# A nanobody interface with an Acidobacteriota PpiC domain-containing protein

The starting design is a 116-residue nanobody that sits across strands and neighbouring loops of its target, a PpiC domain-containing protein from Acidobacteriota. All structures and binding effects described here are computed predictions, not laboratory measurements. Residues are numbered sequentially along each chain, without an antibody numbering scheme.

Target sequence: MNNDNANIPKDDVEELEKIIKIPFPPEEVTWRETDLDTKGNDNRVPAANGKKLTVVLKFSAEEANKIIEQAEKYKPAAASDVDAEDWFPAELIAQSQLSGDGNLKGTSFAANDFLQAPYVNGKITRISNTDYFVLELTSF

Starting nanobody: QVQLQESGGGLVQAGGSLRLSCVASGRTDDDYSRVWFRQAPGKERKFVAAIFFELTLYAESVKGRFTISRDNAKNTVHLQMNSLKPEDTAVYYCHSMSSDSWDSYWGKGTQVTVSS

A model of the two together, with the target as the first chain:
């Protein structure tokens, strides 16, 4: 892949399925991989070889419910905020602009059904009042 | 805050085994990734193995020889290293990251030396 394109959002489901699992066909997908943003250890190189994959997925309401049901087997759901990025779908951008803090409110779940090597950590958040999910995965 | 401490390193002959442990001072649930890296003198730090929930991942150079496991009751992750080679000589570091906050924590390392 061309390094000039590493930070450009993509919408190719087939390319994405080469690097993660997607349990059901999504209605919409947009995704971008960036360098991993690490917090708080002054004597550590940031995870410069690490990557963060952010995927915005829309599923049918039926499939969204199945994803949540399976994810809750790993750990309980929790309230979570997601920082909207400028490439997110317009519905999510609009919702983030209406919140007082620029964030999207949602419920986070375990991302296990989406993980495969090289990603070793992640979560997925269903955005409140939508069928959009924001999947965040990390690799090293 | 999480603090990590590695142990179990030492000197071993080629073909031998060692078991490394990484104890966390704060609780780390299954939604913290736990990762081993290693760094040989003058070389970059390299990925060795990871565990996150039931997912395990290994560097190709250690597959079949190393096994990562987790004991949540003791906040400990282990790296069982079998069939050790001189090329495995390095300082081994453990790392943890929360999927909720993305906060990242490193241990101070434990030396593994494999002699011919």
């Amino acid at each position: 892949m061309n390094n000039d394109n590493a930070n450009i959002p993509k919408d190719d489901v087939e390319e994405l399925e080469k690097i993660i699992k997607i349990p059901f066909p999504p209605e919409e997908v947009t995704w971008r991989e960036t360098d991993l943003d690490t917090k708080g250890n002054d004597n550590r190189v940031p995870a410069a070889n690490g990557k963060k994959l952010t995927v915005v997925l829309k599923f049918s309401a039926e499939e969204a419910n199945k994803i949540i049901e399976q994810a809750e087997k790993y750990k309980p759901a929790a309230a979570s905020d997601v920082d909207a990025e400028d490439w997110f779908p317009a519905e999510l951008i609009a919702q983030s602009q209406l919140s007082g803090d620029g964030n999207l409110k949602g419920t986070s779940f375990a991302a296990n059904d989406f993980l495969q090597a090289p990603y070793v950590n992640g979560k997925i958040t269903r955005i409140s009042n939508t069928d959009y999910f924001v999947l965040e995965l990390t690799s090293f | 805050q999480v603090q990590l401490q590695e142990s179990g390193g030492g000197l071993v002959q080629a073909g031998g085994s060692l078991r490394l442990s990484c104890v966390a001072s704060g609780r780390t649930d299954d939604d913290y990734s736990r990762v081993w890296f290693r760094q040989a003198p003058g070389k970059e730090r390299k990925f060795v193995a990871a565990i996150f929930f039931e997912l395990t991942l290994y560097a190709e150079s250690v597959k079949g020889r190393f096994t990562i496991s987790r004991d949540n009751a003791k906040n400990t992750v282990h790296l069982q290293m079998n069939s050790l080679k001189p090329e495995d000589t390095a300082v081994y570091y453990c790392h943890s990251m929360s999927s909720d906050s993305w906060d990242s924590y490193w241990g101070k390392g434990t030396q593994v030396t494999v002699s011919s």

All three binding loops (CDRs) reach the target. In CDR1, Asp31 forms a salt bridge with target Lys75, and Ser33 hydrogen-bonds to target Asn121. CDR2 lays Ala50, Phe52, Leu55 and Leu57 over a largely nonpolar patch around target Leu115 and Val120, with Phe53 beside target Tyr74. In CDR3, the backbone of Met97 bonds to target Asn121, while Trp102 lies across target Gly122, Lys123, Glu136 and Thr138. Each step is compared with the reference, meaning the best design so far.

## Contacts around target Asn121 and Thr138

The first step combines Phe52Tyr and Met97Leu, and predicted affinity decreases. Tyr52 adds hydrogen bonds to target Asn112, Asn121 and the Gly122 backbone, but gives up the phenylalanine's contact with Val120. Leu97 keeps the backbone bond to target Asn121 while exchanging Leu36 for Thr138. The new polar bonds may not repay the loss of nonpolar contact.

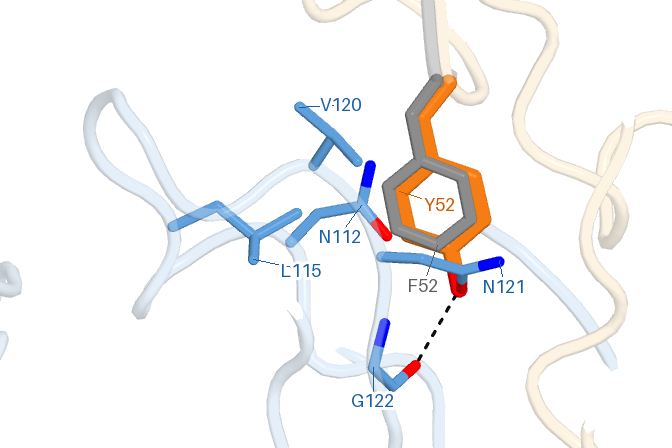
Phe52Tyr beside target Asn112, Leu115, Val120, Asn121 and Gly122, with the old side chain in gray, the new one in orange and target residues in blue. Dashes in these pictures mark polar contacts in a single prediction; only those that persist from model to model count as bonds in the text.

With Phe52Tyr and Trp102Tyr in step two, the modelled interface deteriorates. Tyr52 again reaches the backbone of target Gly122 and leaves Val120. Of the target surface covered by tryptophan's broad indole ring, the smaller Tyr102 retains only Thr138, and binder Asp100 loses its backbone bond to target Lys123.

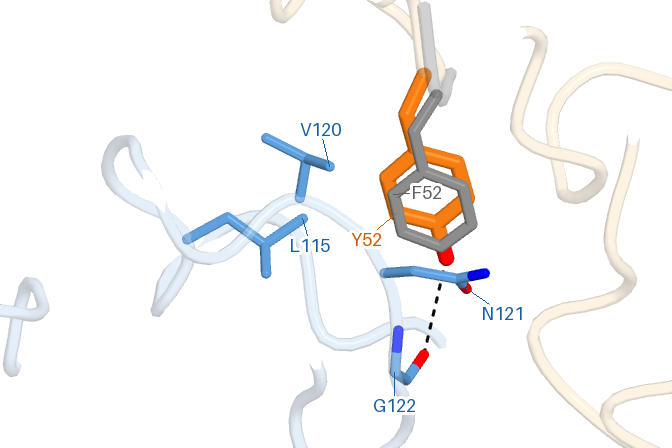
Phe52Tyr with target Leu115, Val120, Asn121 and Gly122.

Step three introduces Tyr32Gly and Trp102Ala, and predicted affinity decreases sharply. The binder cannot be placed reliably, so there are no new contacts to interpret. Removing the indole is a plausible cause, but Tyr32, although it only grazes target Asn121, may help CDR1 hold its shape.

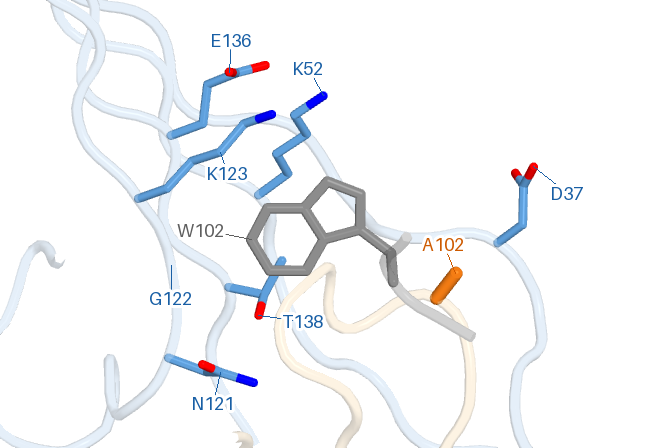
Trp102Ala with target residues including Gly122, Lys123, Glu136 and Thr138.

Asp100Gly and Ser104Asn follow in step four, where the modelled interface deteriorates. Gly100 preserves the backbone bond to target Lys123 but cannot form the salt bridge with Lys75. Asn104 rests against target Thr38, which serine only brushed. The cost could lie in the lost charge pair, a more flexible loop or the larger residue at binder position 104.

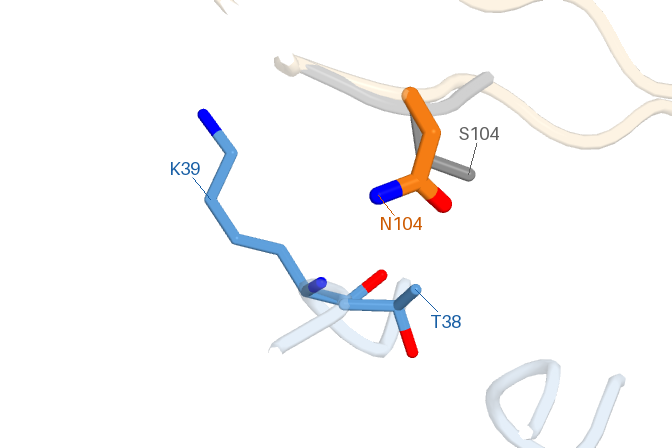
Ser104Asn near target Thr38 and Lys39.

When step five pairs Glu54Tyr with Trp102Tyr, predicted affinity decreases. Binder position 54 stays at the margin of the interface with either side chain. Tyr102 keeps target Thr138, meets Leu36 and hydrogen-bonds to Lys52, but leaves Gly122, Lys123 and Glu136. Although CDR2 gains some contact, the bond from binder Ser33 to target Asn121 disappears.

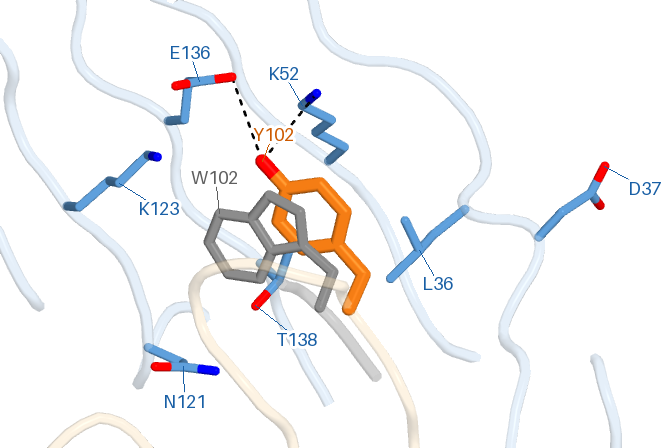
Trp102Tyr among target residues including Leu36, Lys52, Lys123, Glu136 and Thr138.

## The flanks at target Lys75 and Arg44

Step six makes Asp31Glu and Phe53Ile, and the modelled interface deteriorates. The longer Glu31 maintains the salt bridge but no longer lies snugly against target Lys75. Ile53 keeps target Asn112 and loses Tyr74, suggesting that a branched aliphatic chain replaces the aromatic ring poorly here. The starting design remains the reference.

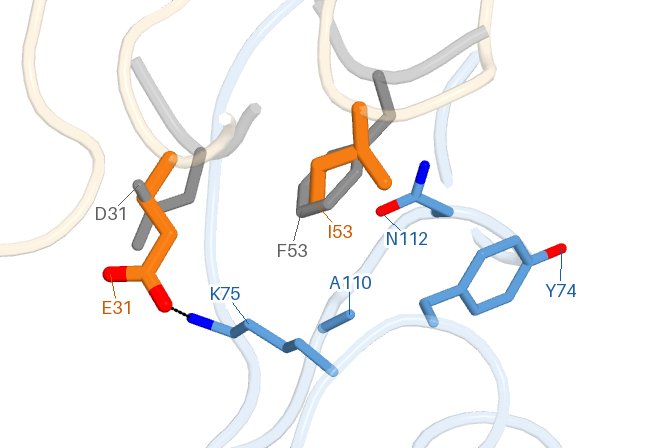
Phe53Ile and Asp31Glu with target Tyr74, Lys75, Ala110 and Asn112.

Step seven makes Ser101Thr and Ser104Ala, and the modelled interface improves. Both serines only skimmed the target loop around Lys39. Thr101 has no persistent partner, whereas Ala104 settles against target Asn43 and Arg44; binder His95 meanwhile leaves target Phe140. A small methyl group may fit this loop well, although threonine could also help by restricting CDR3. Both changes enter the reference.

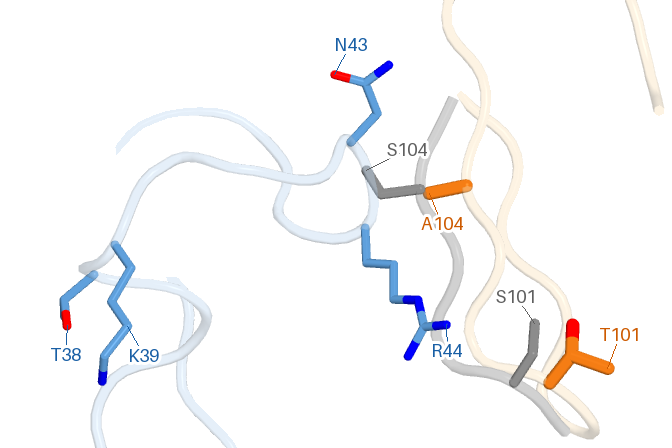
Ser104Ala and Ser101Thr with target Thr38, Lys39, Asn43 and Arg44.

After Phe53Tyr and Leu55Ile in step eight, predicted affinity decreases. In the new reference, Phe53 nestles among target Tyr74, Lys75, Ala110 and Asn112, of which Tyr53 retains only Asn112. Ile55 still meets target Leu115. The contacts point towards the added hydroxyl, though the two changes are not separated.

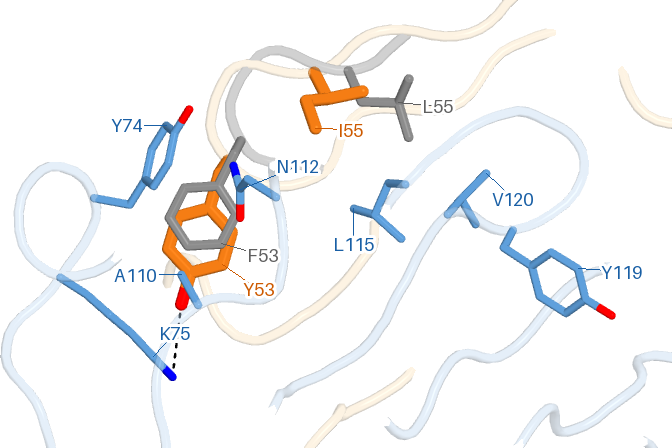
Phe53Tyr and Leu55Ile with target residues including Tyr74, Lys75, Asn112 and Leu115.

Met97Leu and Trp102Tyr come together in step nine, and the modelled interface deteriorates. Leu97 keeps its backbone bond but loses methionine's close fit against target Arg44 and Asn121. Tyr102 bonds to target Lys52 and, backbone to backbone, to Lys39, while again leaving Gly122, Lys123 and Glu136. The binder shifts, gaining contact around target Gly40 but separating its Phe53 from target Tyr74 and its Asp100 from target Lys75.

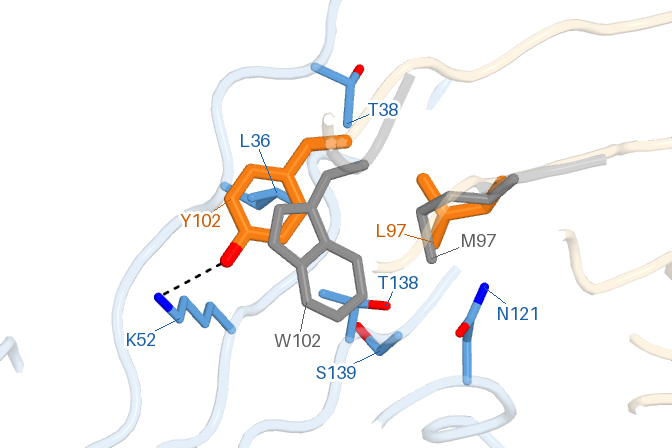
Trp102Tyr and Met97Leu near target Leu36, Lys52, Asn121 and Thr138, with the old binder laid onto the new pose.

In step ten, His95Thr and Ala104Tyr decrease predicted affinity. His95 bonded to the backbone of target Asn43 and touched Pro46, whereas the shorter threonine only grazes Phe140. Tyr104 engages target Thr38, Lys39, Gly40 and Phe140, with hydrogen bonds to the loop backbone. However, the binder moves, and its Ser33 loses the bond to target Asn121 as its Phe52 leaves target Val120. Accommodating a large ring at the edge may disturb the centre.

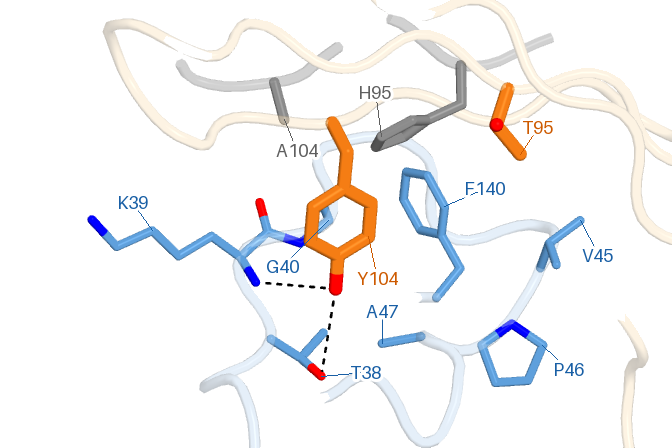
Ala104Tyr and His95Thr with target residues including Thr38, Lys39, Gly40, Pro46 and Phe140.

## The patch around target Val120 and its neighbours

Step eleven combines Leu57Phe and Asp100Arg, and predicted affinity increases. Like leucine, Phe57 contacts target Ala117 and Val120, but it trades Pro118 for Leu115 and Gln116. Binder Leu55 also gains target Asn112. Arg100 gives up both the salt bridge to target Lys75 and the backbone bond to Lys123, which it now scarcely reaches. Broader coverage of the nonpolar patch is the likelier explanation, since the contacts show no direct benefit from arginine. Both changes are carried into the reference.

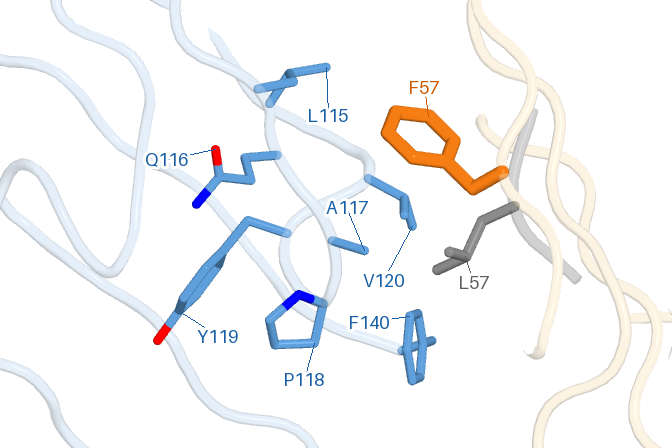
Leu57Phe with target residues Leu115 through Val120 and Phe140.

With Met97Val and Ser98Arg in step twelve, the modelled interface deteriorates. Val97 retains the backbone bond to target Asn121 but appears too short to reach Leu36 and Thr138. Arg98 finds no lasting partner, where serine had lightly touched target Asn121. CDR1 also loses its salt bridge to target Lys75 and its hydrogen bond to Asn121.

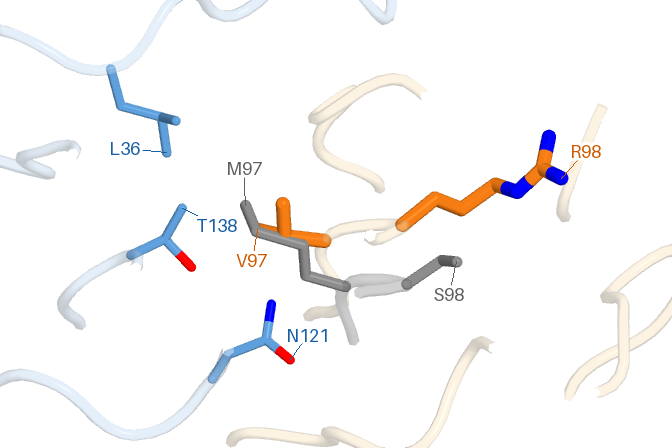
Met97Val and Ser98Arg with target Leu36, Asn121 and Thr138.

Step thirteen joins Phe52Tyr to the reversion Phe57Leu, and predicted affinity decreases markedly. This time Tyr52 keeps all of phenylalanine's partners while bonding to the backbone of target Gly122. Leu57 returns to target Pro118 and withdraws from Leu115 and Gln116, and binder Met97 loses target Leu36 and Thr138. Thinner nonpolar coverage and the cost of stripping water from a hydroxyl may both contribute.

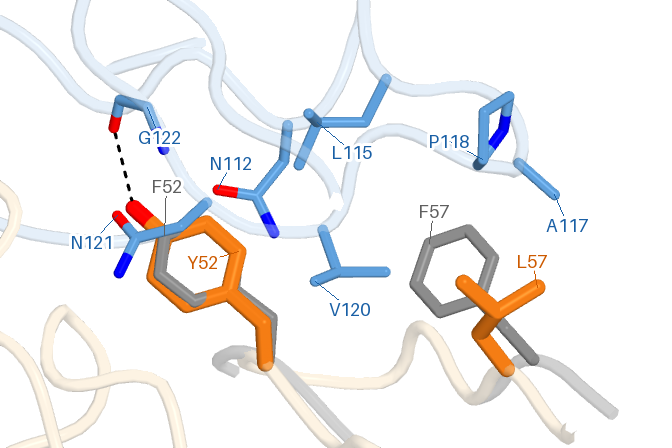
Phe52Tyr and Phe57Leu with target residues including Leu115, Ala117, Pro118, Val120 and Gly122.

Phe52Tyr and Trp102Tyr are applied to the current reference in step fourteen, and the modelled interface deteriorates severely. Tyr52 makes the same contacts as in the preceding step. Tyr102 touches target Lys52 and Thr138 but uncovers Gly122, Lys123 and Glu136, and binder Ala50 parts from target Val120. A new hydrogen bond from framework Trp106 to target Asp42 apparently cannot compensate.

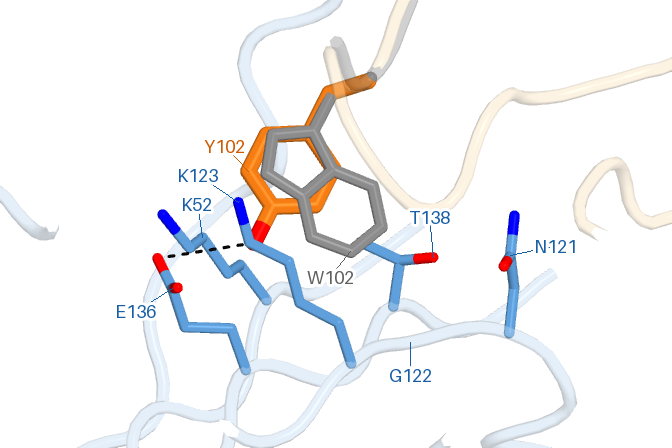
Trp102Tyr with target Lys52, Asn121, Gly122, Lys123, Glu136 and Thr138.

In step fifteen, Phe53Tyr and Phe57Leu bring a large decrease in predicted affinity. Tyr53 here preserves all of phenylalanine's partners, so its contacts do not explain the result. Leu57 again relinquishes target Leu115 and Gln116, and binder Leu55 loses target Asn112. This supports a role for the ring at binder position 57, although it is never changed alone.

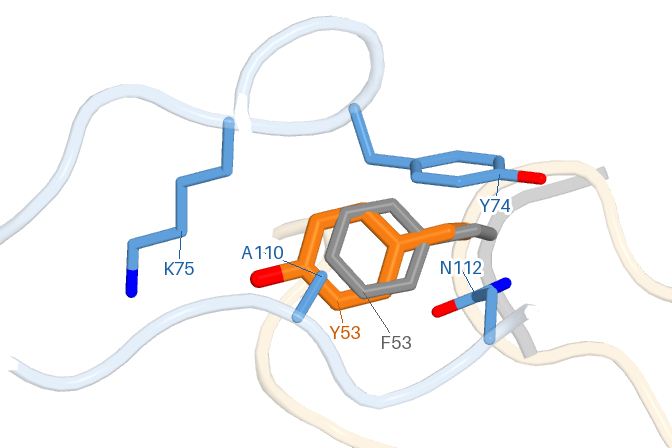
Phe53Tyr with target Tyr74, Lys75, Ala110 and Asn112.

## The interface as a whole

The best design is the reference from step eleven, which carries Leu57Phe, Asp100Arg, Ser101Thr and Ser104Ala. Its interface is modelled with confidence and improves greatly on that of the starting design.

Final nanobody: QVQLQESGGGLVQAGGSLRLSCVASGRTDDDYSRVWFRQAPGKERKFVAAIFFELTFYAESVKGRFTISRDNAKNTVHLQMNSLKPEDTAVYYCHSMSSRTWDAYWGKGTQVTVSS

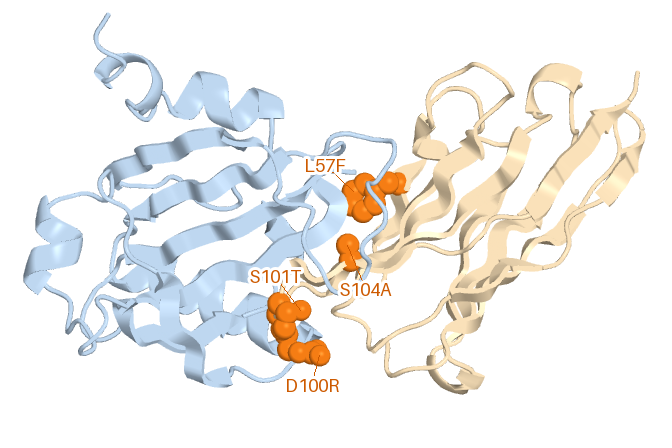
The whole final complex, with the target in pale blue, the binder in pale orange and side chains that differ from the start as orange spheres.

The predictions favor a binder with a nonpolar, aromatic CDR2 face: Phe52 and Phe57 over target Leu115 and Val120, Leu55 alongside, and Phe53 between target Tyr74 and Asn112. In CDR3 they favor the broad ring of Trp102 across target Gly122, Lys123, Glu136 and Thr138, the long, flexible Met97 reaching target Leu36, and a small residue at position 104. Polar links from binder Asp31 to target Lys75 and from binder Ser33 to target Asn121 persist, whereas the salt bridge from binder position 100 can be spared, at least alongside Phe57.

Because the changes come in pairs, these preferences for individual positions remain inferences. On the binder, the predictions argue against tyrosine at 52 or 53, smaller side chains at 57 or 102, branched ones at 97, and bulk at 104. Extra hydrogen bonds repeatedly fail to raise predicted affinity when existing close contacts are lost along the way.